The target is the C-terminal TPP binding domain of a thiamine pyrophosphate enzyme from Pseudomonadota.

Target sequence: MSKATLRRRPLVKKLLEGADDNLLVIAGLGSSNWDITEAGDRPLNMPLWGAMGATVCMGLGLALAQPTKRVLVITGDGDMLMGMGSLATVASQQPDNLAIVVLDNEKFGETGNQATHTSPRNNGPTESGAGTDLSLIAKGCGITDSLIVRDEGEVLQLVKDARSKKGPVFRLVKVMVEKLEFVMPPQDGAHLKDRFRQALFGRP

Starting nanobody, numbered sequentially along its chain: EVQLVESGGGVVQPGGSLRLSCVASRIIVSKNFMAWYRQTPGNQRDWLATILDNGKLYYADSVKGRFTVSRDNAKNTVYLQMNSLRPEDTALYYCRDLTNDYWGQGTLVTVSS

Every structure and every change in binding described here is a computed prediction, not a measurement.

The first mutant is Y58A+T99V. In the starting binder, Tyr58 of CDR2 rests against the target's Leu156, while Thr99 of CDR3 packs against the target's Gln157 and hydrogen bonds to it through both backbone and side chain. Think of Y58A+T99V as a large downgrade to predicted binding. The mutant has no reliably modelled pose, so its contacts are unknown. Alanine removes a ring, and valine puts a methyl group where threonine has its hydroxyl, so either could be responsible. The starting design remains the baseline.

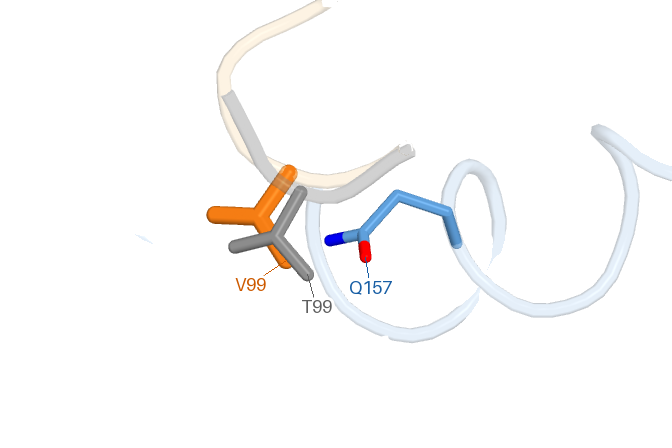
T99V near the target's Gln157, with the mutant laid onto the earlier design's pose; in the close-ups, old side chains are gray, new ones orange and target residues blue. Dashes in these pictures mark polar contacts in a single prediction; some don't hold up in repeat predictions, and the text doesn't count them.

D53E+R96Y replaces two charged binder residues. Asp53 in CDR2 forms a salt bridge with the target's Lys160, and Arg96 in CDR3 lies against the target's Glu154 and forms another. Introduced into the baseline, the pair produces a predicted loss in binding. The binder is modelled in a different pose, with Tyr96 hydrogen bonded to the target's His191 and Glu53 close to the like charge of the target's Asp21. The original salt bridges may help set the binder's orientation, and tyrosine cannot supply arginine's positive charge. Neither replacement is kept.

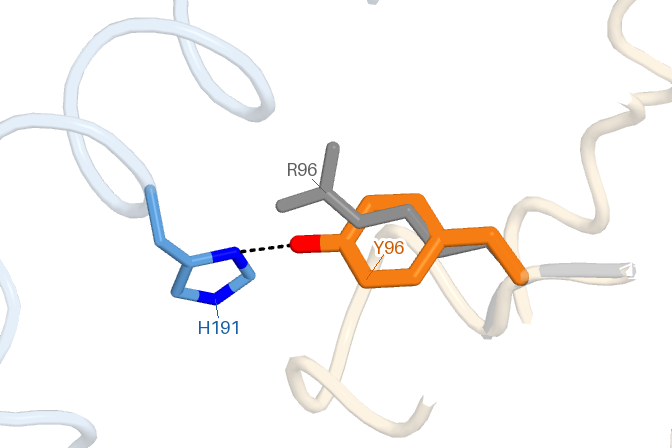
R96Y and the target's His191, with the old binder laid onto the new pose.

L98T+T99H alters neighbouring CDR3 positions. Leu98 lies across the target's Gly153, Glu154 and Gln157, and Thr99 holds that same glutamine. In this binder, L98T+T99H sharply reduces predicted binding. No dependable pose emerges. Threonine offers less nonpolar surface than leucine, and histidine may be too bulky where the backbone approaches Gln157, but the two effects cannot be separated. The baseline stands.

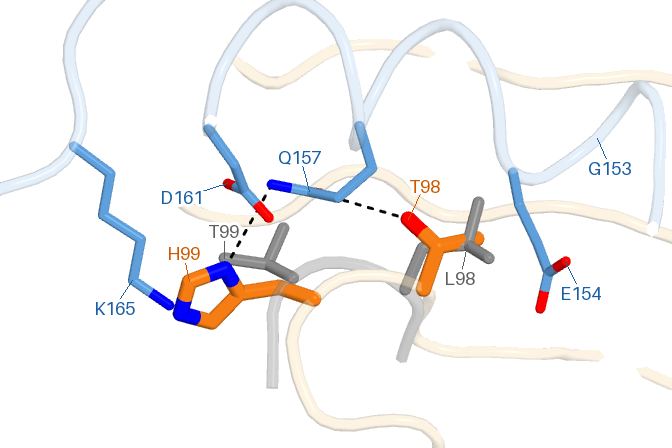
L98T and T99H with the target's Gly153, Glu154, Gln157, Asp161 and Lys165.

I28T+F33N changes CDR1. The binder's Ile28 has no consistent contact with the target, whereas its Phe33 covers Leu156, Gln157 and Lys160 on a target helix. Compared with the baseline, this mutant is predicted to bind much more loosely. Thr28 likewise makes no lasting contact, and Asn33 trades the ring's packing for a hydrogen bond to Gln157. In CDR3, Leu98 comes off the target's Glu154, and Thr99 loses its packing and backbone hydrogen bond with Gln157. A small polar side chain is probably a poor substitute for a broad nonpolar face, although an indirect effect of I28T cannot be excluded. The pair is dropped.

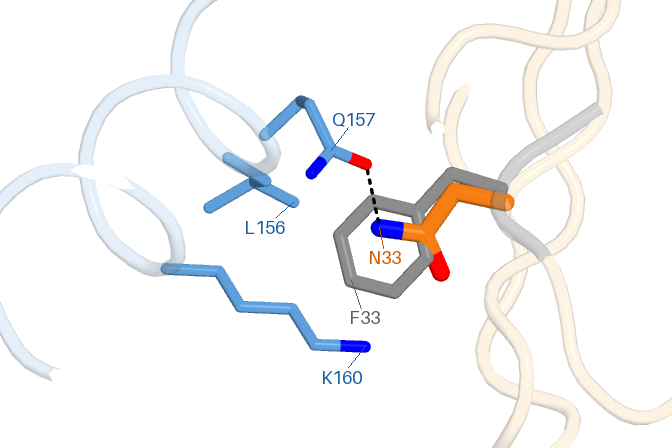
F33N beside the target's Leu156, Gln157 and Lys160.

F33I+L52V keeps both binder positions hydrophobic but makes them smaller. Phe33 and CDR2's Leu52 each contact the target's Leu156, with Phe33 also reaching Gln157 and Lys160. Following F33I+L52V, predicted binding is greatly reduced. Ile33 still meets all three target residues, but Val52 only grazes Leu156, and the binder's Leu98 slips off Gln157. Hydrophobic character alone seems insufficient, and reach and shape probably matter too. The baseline is unchanged.

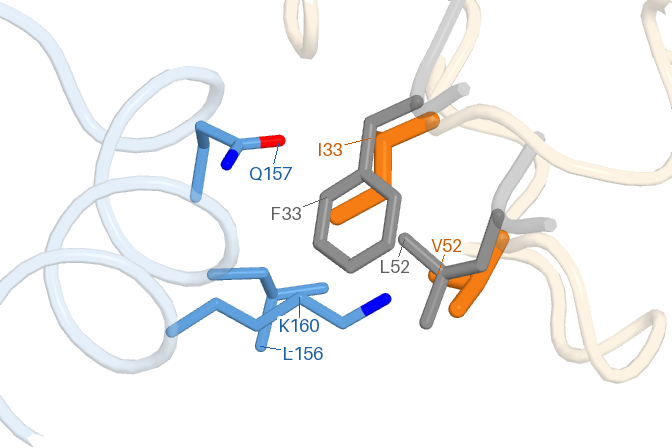
F33I and L52V with the target's Leu156, Gln157 and Lys160.

F33Y+D53T involves the two binder residues that meet the target's Lys160, Phe33 by packing and Asp53 by charge pairing. Think of this combination as a major downgrade to modelled binding. The mutant cannot be placed on the target with confidence. Threonine cannot form the salt bridge, and tyrosine's hydroxyl might be awkward to accommodate, so the result does not show whether Tyr33 alone would be tolerated. Both are set aside.

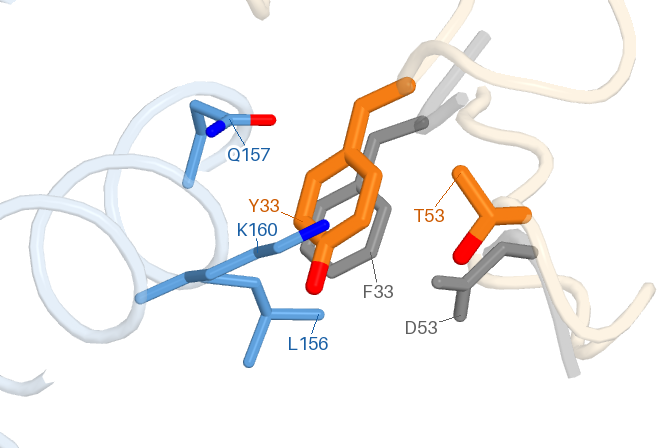
F33Y and D53T near the target's Leu156, Gln157 and Lys160.

T99S+D101Q falls within CDR3. Thr99 packs against and hydrogen bonds to the target's Gln157, and Asp101 sits against Leu147 on a target strand. Introduced into the baseline, T99S+D101Q produces a predicted gain in binding. Ser99 retains the backbone and side-chain hydrogen bonds but gives up the packing, so threonine's methyl group appears dispensable. Gln101 still contacts Leu147. A neutral amide may be more comfortable than a carboxylate beside that leucine and near the target's acidic Glu154, though neither replacement is tested alone. This mutant becomes the baseline.

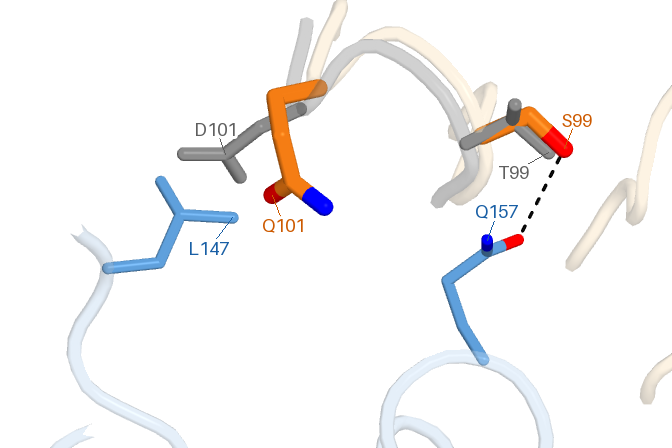
T99S and D101Q with the target's Leu147 and Gln157.

Y58W+L98F enlarges two binder side chains. In the current baseline, Tyr58 touches the target's Leu156, and Leu98 touches its Glu154 and Gln157. In this binder, the pair is predicted to reduce binding substantially. Trp58 stays on Leu156, and Phe98 keeps both of leucine's partners while also reaching Gly153. These contacts do not explain the loss, and touching more of the target is evidently no guarantee of a better prediction. Tyr58 and Leu98 stay.

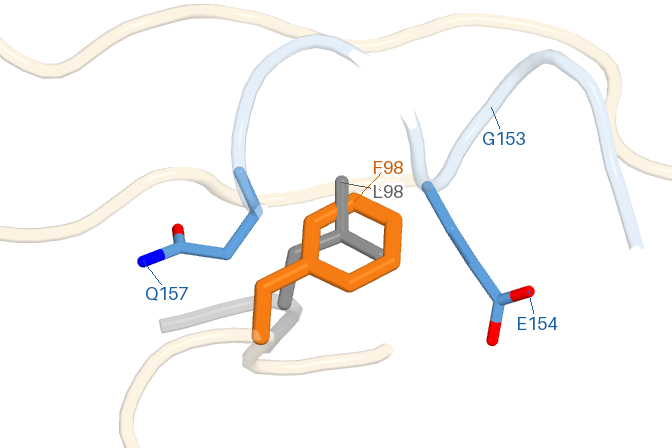
L98F with the target's Gly153, Glu154 and Gln157.

D53Y+S99G replaces the binder's Asp53, salt bridged to the target's Lys160, and its Ser99, hydrogen bonded to the target's Gln157. Compared with the baseline, it produces far looser predicted binding. Tyr53 packs against Lys160 without pairing with its charge, and Gly99 only brushes Leu147 and Gln157. Elsewhere, the binder's Arg96 gains a salt bridge to the target's Asp151, and its Gln101 gains hydrogen bonds to Glu154 and the backbone of Ile148. These additions apparently fail to offset the lost bonds to Lys160 and Gln157. The mutant is not carried forward.

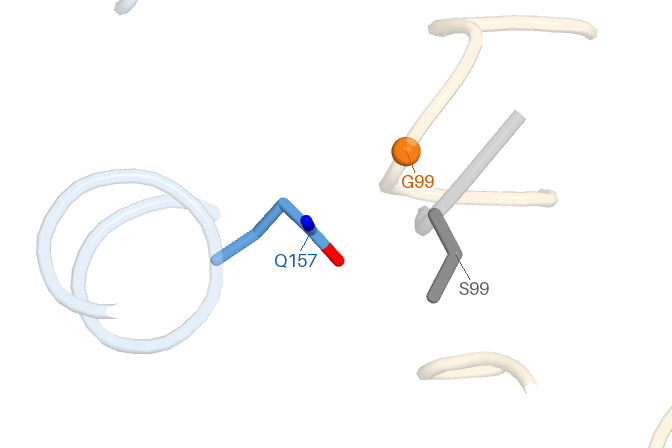
S99G beside the target's Gln157.

D53W+S99G acts on the same binder residues, Asp53 opposite the target's Lys160 and Ser99 opposite its Gln157, with a larger ring at position 53. Following these replacements, modelled binding is again greatly reduced. Trp53 finds no stable partner, and the binder's Leu98 loses contact with the target's Glu154. Gly99 does keep the backbone hydrogen bond to Gln157 here, which makes the missing Lys160 salt bridge a plausible common cause of both results. The baseline remains T99S+D101Q.

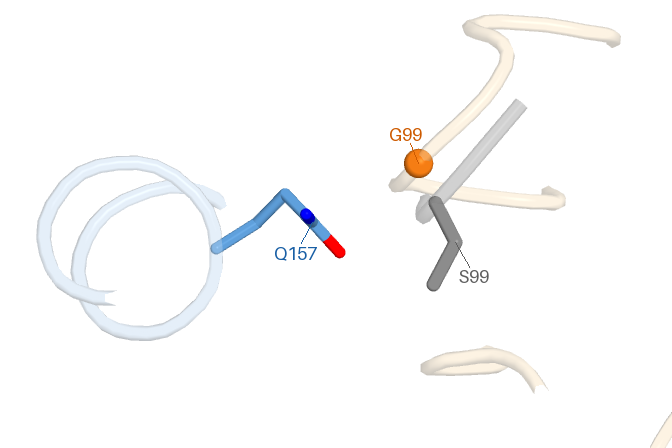
S99G and the target's Gln157.

R96N+L98F changes the two CDR3 residues lying against the target's Glu154. Arg96 also pairs with its charge, and Leu98 extends to Gln157. Think of R96N+L98F as a steep downgrade to expected binding. No trustworthy pose is obtained. Asparagine lacks both the length and the charge of arginine, but Phe98 has already appeared in a much weaker prediction, so either may contribute. Neither is retained.

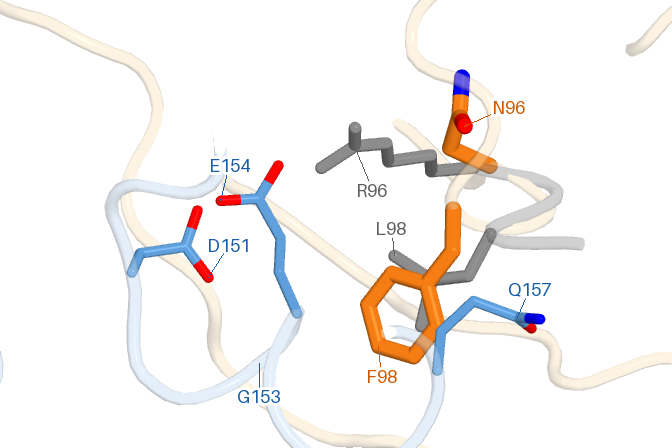
L98F and R96N with the target's Asp151, Gly153, Glu154 and Gln157, the mutant laid onto the earlier design's pose.

Y58D+S99G replaces the binder's Tyr58, which rests on the target's Leu156, and its Ser99, which hydrogen bonds to the target's Gln157. Introduced into the baseline, it produces a gain in predicted binding. Asp58 still packs against Leu156, and Gly99 keeps the backbone hydrogen bond to Gln157. The binder's Leu98 leaves the target's Glu154, but Arg96 adds a salt bridge to Asp151, and Gln101 hydrogen bonds to Glu154 and the Ile148 backbone.

The same added bonds appear with D53Y+S99G, though not with D53W+S99G, so glycine may allow CDR3 to settle this way without ensuring it. Here they coexist with the salt bridge from Asp53 to the target's Lys160, which may account for the different outcome. Any benefit from Asp58 itself is not evident in its contacts. This mutant is the new baseline.

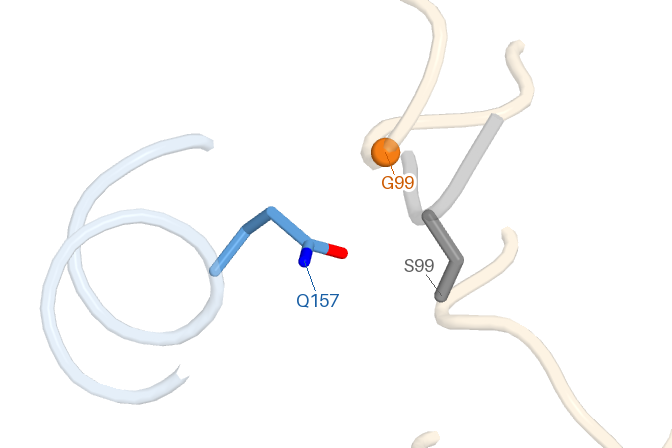
S99G next to the target's Gln157.

D53Y+D58N removes two negative charges from CDR2. Asp53 pairs with the target's Lys160, and Asp58 contacts its Leu156. In this binder, D53Y+D58N markedly reduces computed binding. Tyr53 again lies against Lys160, Asn58 scarcely reaches Leu156, and the binder's Arg96 stops packing against Glu154. The result fits the idea that a ring cannot stand in for the salt bridge, although Asn58 may share responsibility. Both aspartates are retained.

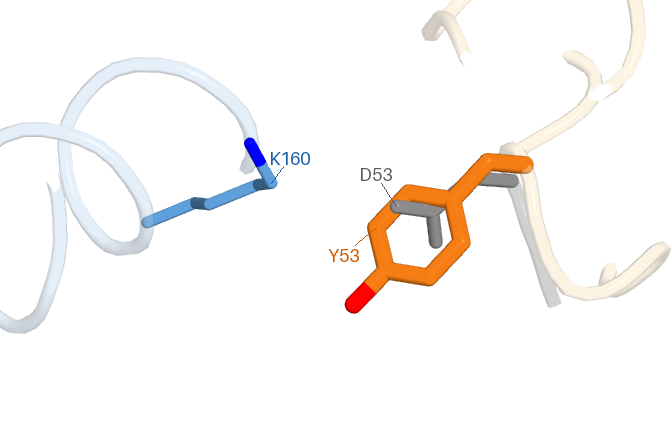
D53Y beside the target's Lys160.

F33L+D53S replaces the binder's Phe33, spanning the target's Leu156, Gln157 and Lys160, along with Asp53, the lysine's charge partner. Compared with the baseline, the mutant is expected to bind far more loosely. Leu33 reaches only Leu156 and Gln157, and Ser53 makes marginal contact with Lys160. The binder's Arg96 loses its salt bridge to Asp151, and Gln101 loses its hydrogen bonds to Ile148 and Glu154. Releasing Lys160 on two sides may unsettle the interface as far as CDR3. The baseline holds.

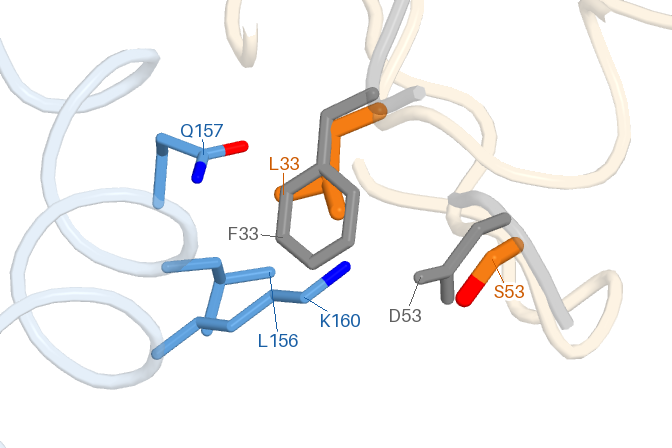
F33L and D53S with the target's Leu156, Gln157 and Lys160.

F33L+L52V shortens the binder's Phe33 and Leu52, which share the target's Leu156, with Phe33 extending to Gln157 and Lys160. Following this pair, predicted binding is strongly reduced. Leu33 again misses Lys160, and Val52 hardly meets Leu156. The same Arg96 and Gln101 bonds disappear even though Asp53 is present. F33L is common to both mutants, which suggests, without isolating it, that the phenylalanine helps position the binder for those CDR3 contacts. Neither replacement is adopted.

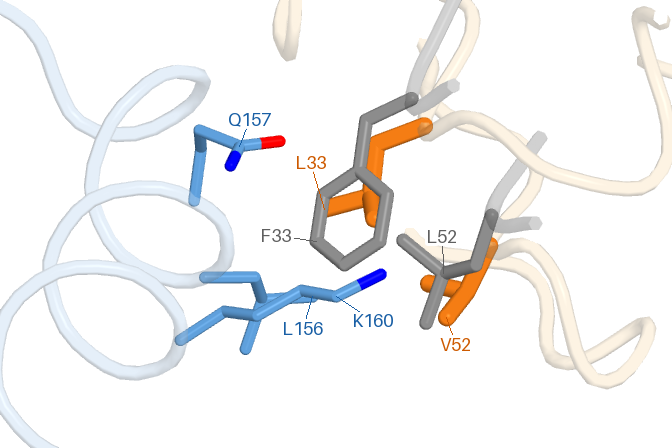
F33L and L52V with the target's Leu156, Gln157 and Lys160.

The best design overall carries Y58D+T99G+D101Q relative to the start. It is predicted to bind far better than the starting nanobody, and its interface is modelled with confidence.

Final sequence: EVQLVESGGGVVQPGGSLRLSCVASRIIVSKNFMAWYRQTPGNQRDWLATILDNGKLDYADSVKGRFTVSRDNAKNTVYLQMNSLRPEDTALYYCRDLGNQYWGQGTLVTVSS

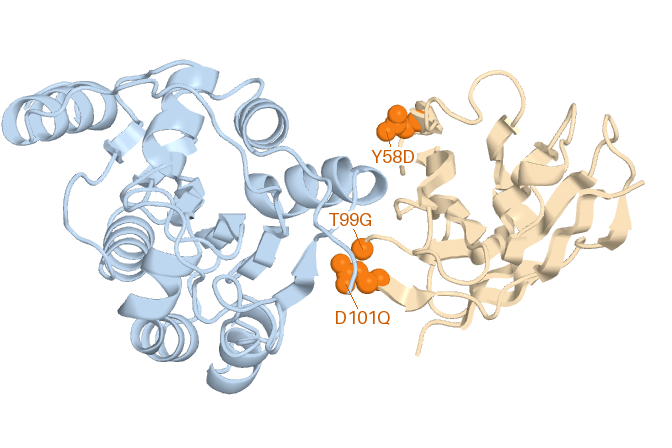
The whole final complex, with the target in pale blue, the binder in pale orange and the side chains that differ from the start as orange spheres.

The predictions favor a binder that covers the target's helix at Leu156, Gln157 and Lys160 with nonpolar side chains and pairs with the charges on either side. For the covering, they favor phenylalanine at binder position 33 and leucine at 52 and 98. For the charges, they favor Asp53 opposite the target's Lys160 and Arg96 opposite its Asp151 and Glu154. Binder position 99 does best when small, with its backbone bonded to Gln157, while a neutral Gln101 can contact the target's Leu147 and hydrogen bond to Ile148 and Glu154. Position 58 needs no ring, since aspartate serves beside Leu156. In the framework, the binder's Tyr37 and Gln44 hydrogen bond to the target's Asp151 and Ser2, and Trp47 rests on Gly153, though none of these three is varied.

The predictions disfavor giving up the charge at binder position 53 or 96, shrinking 33 or 52, and adding bulk at 58, 98 or 99. Because every mutant carries two replacements, these preferences are inferred from combinations, and they are best supported at 33 and 53, where several different replacements all accompany weaker predicted binding.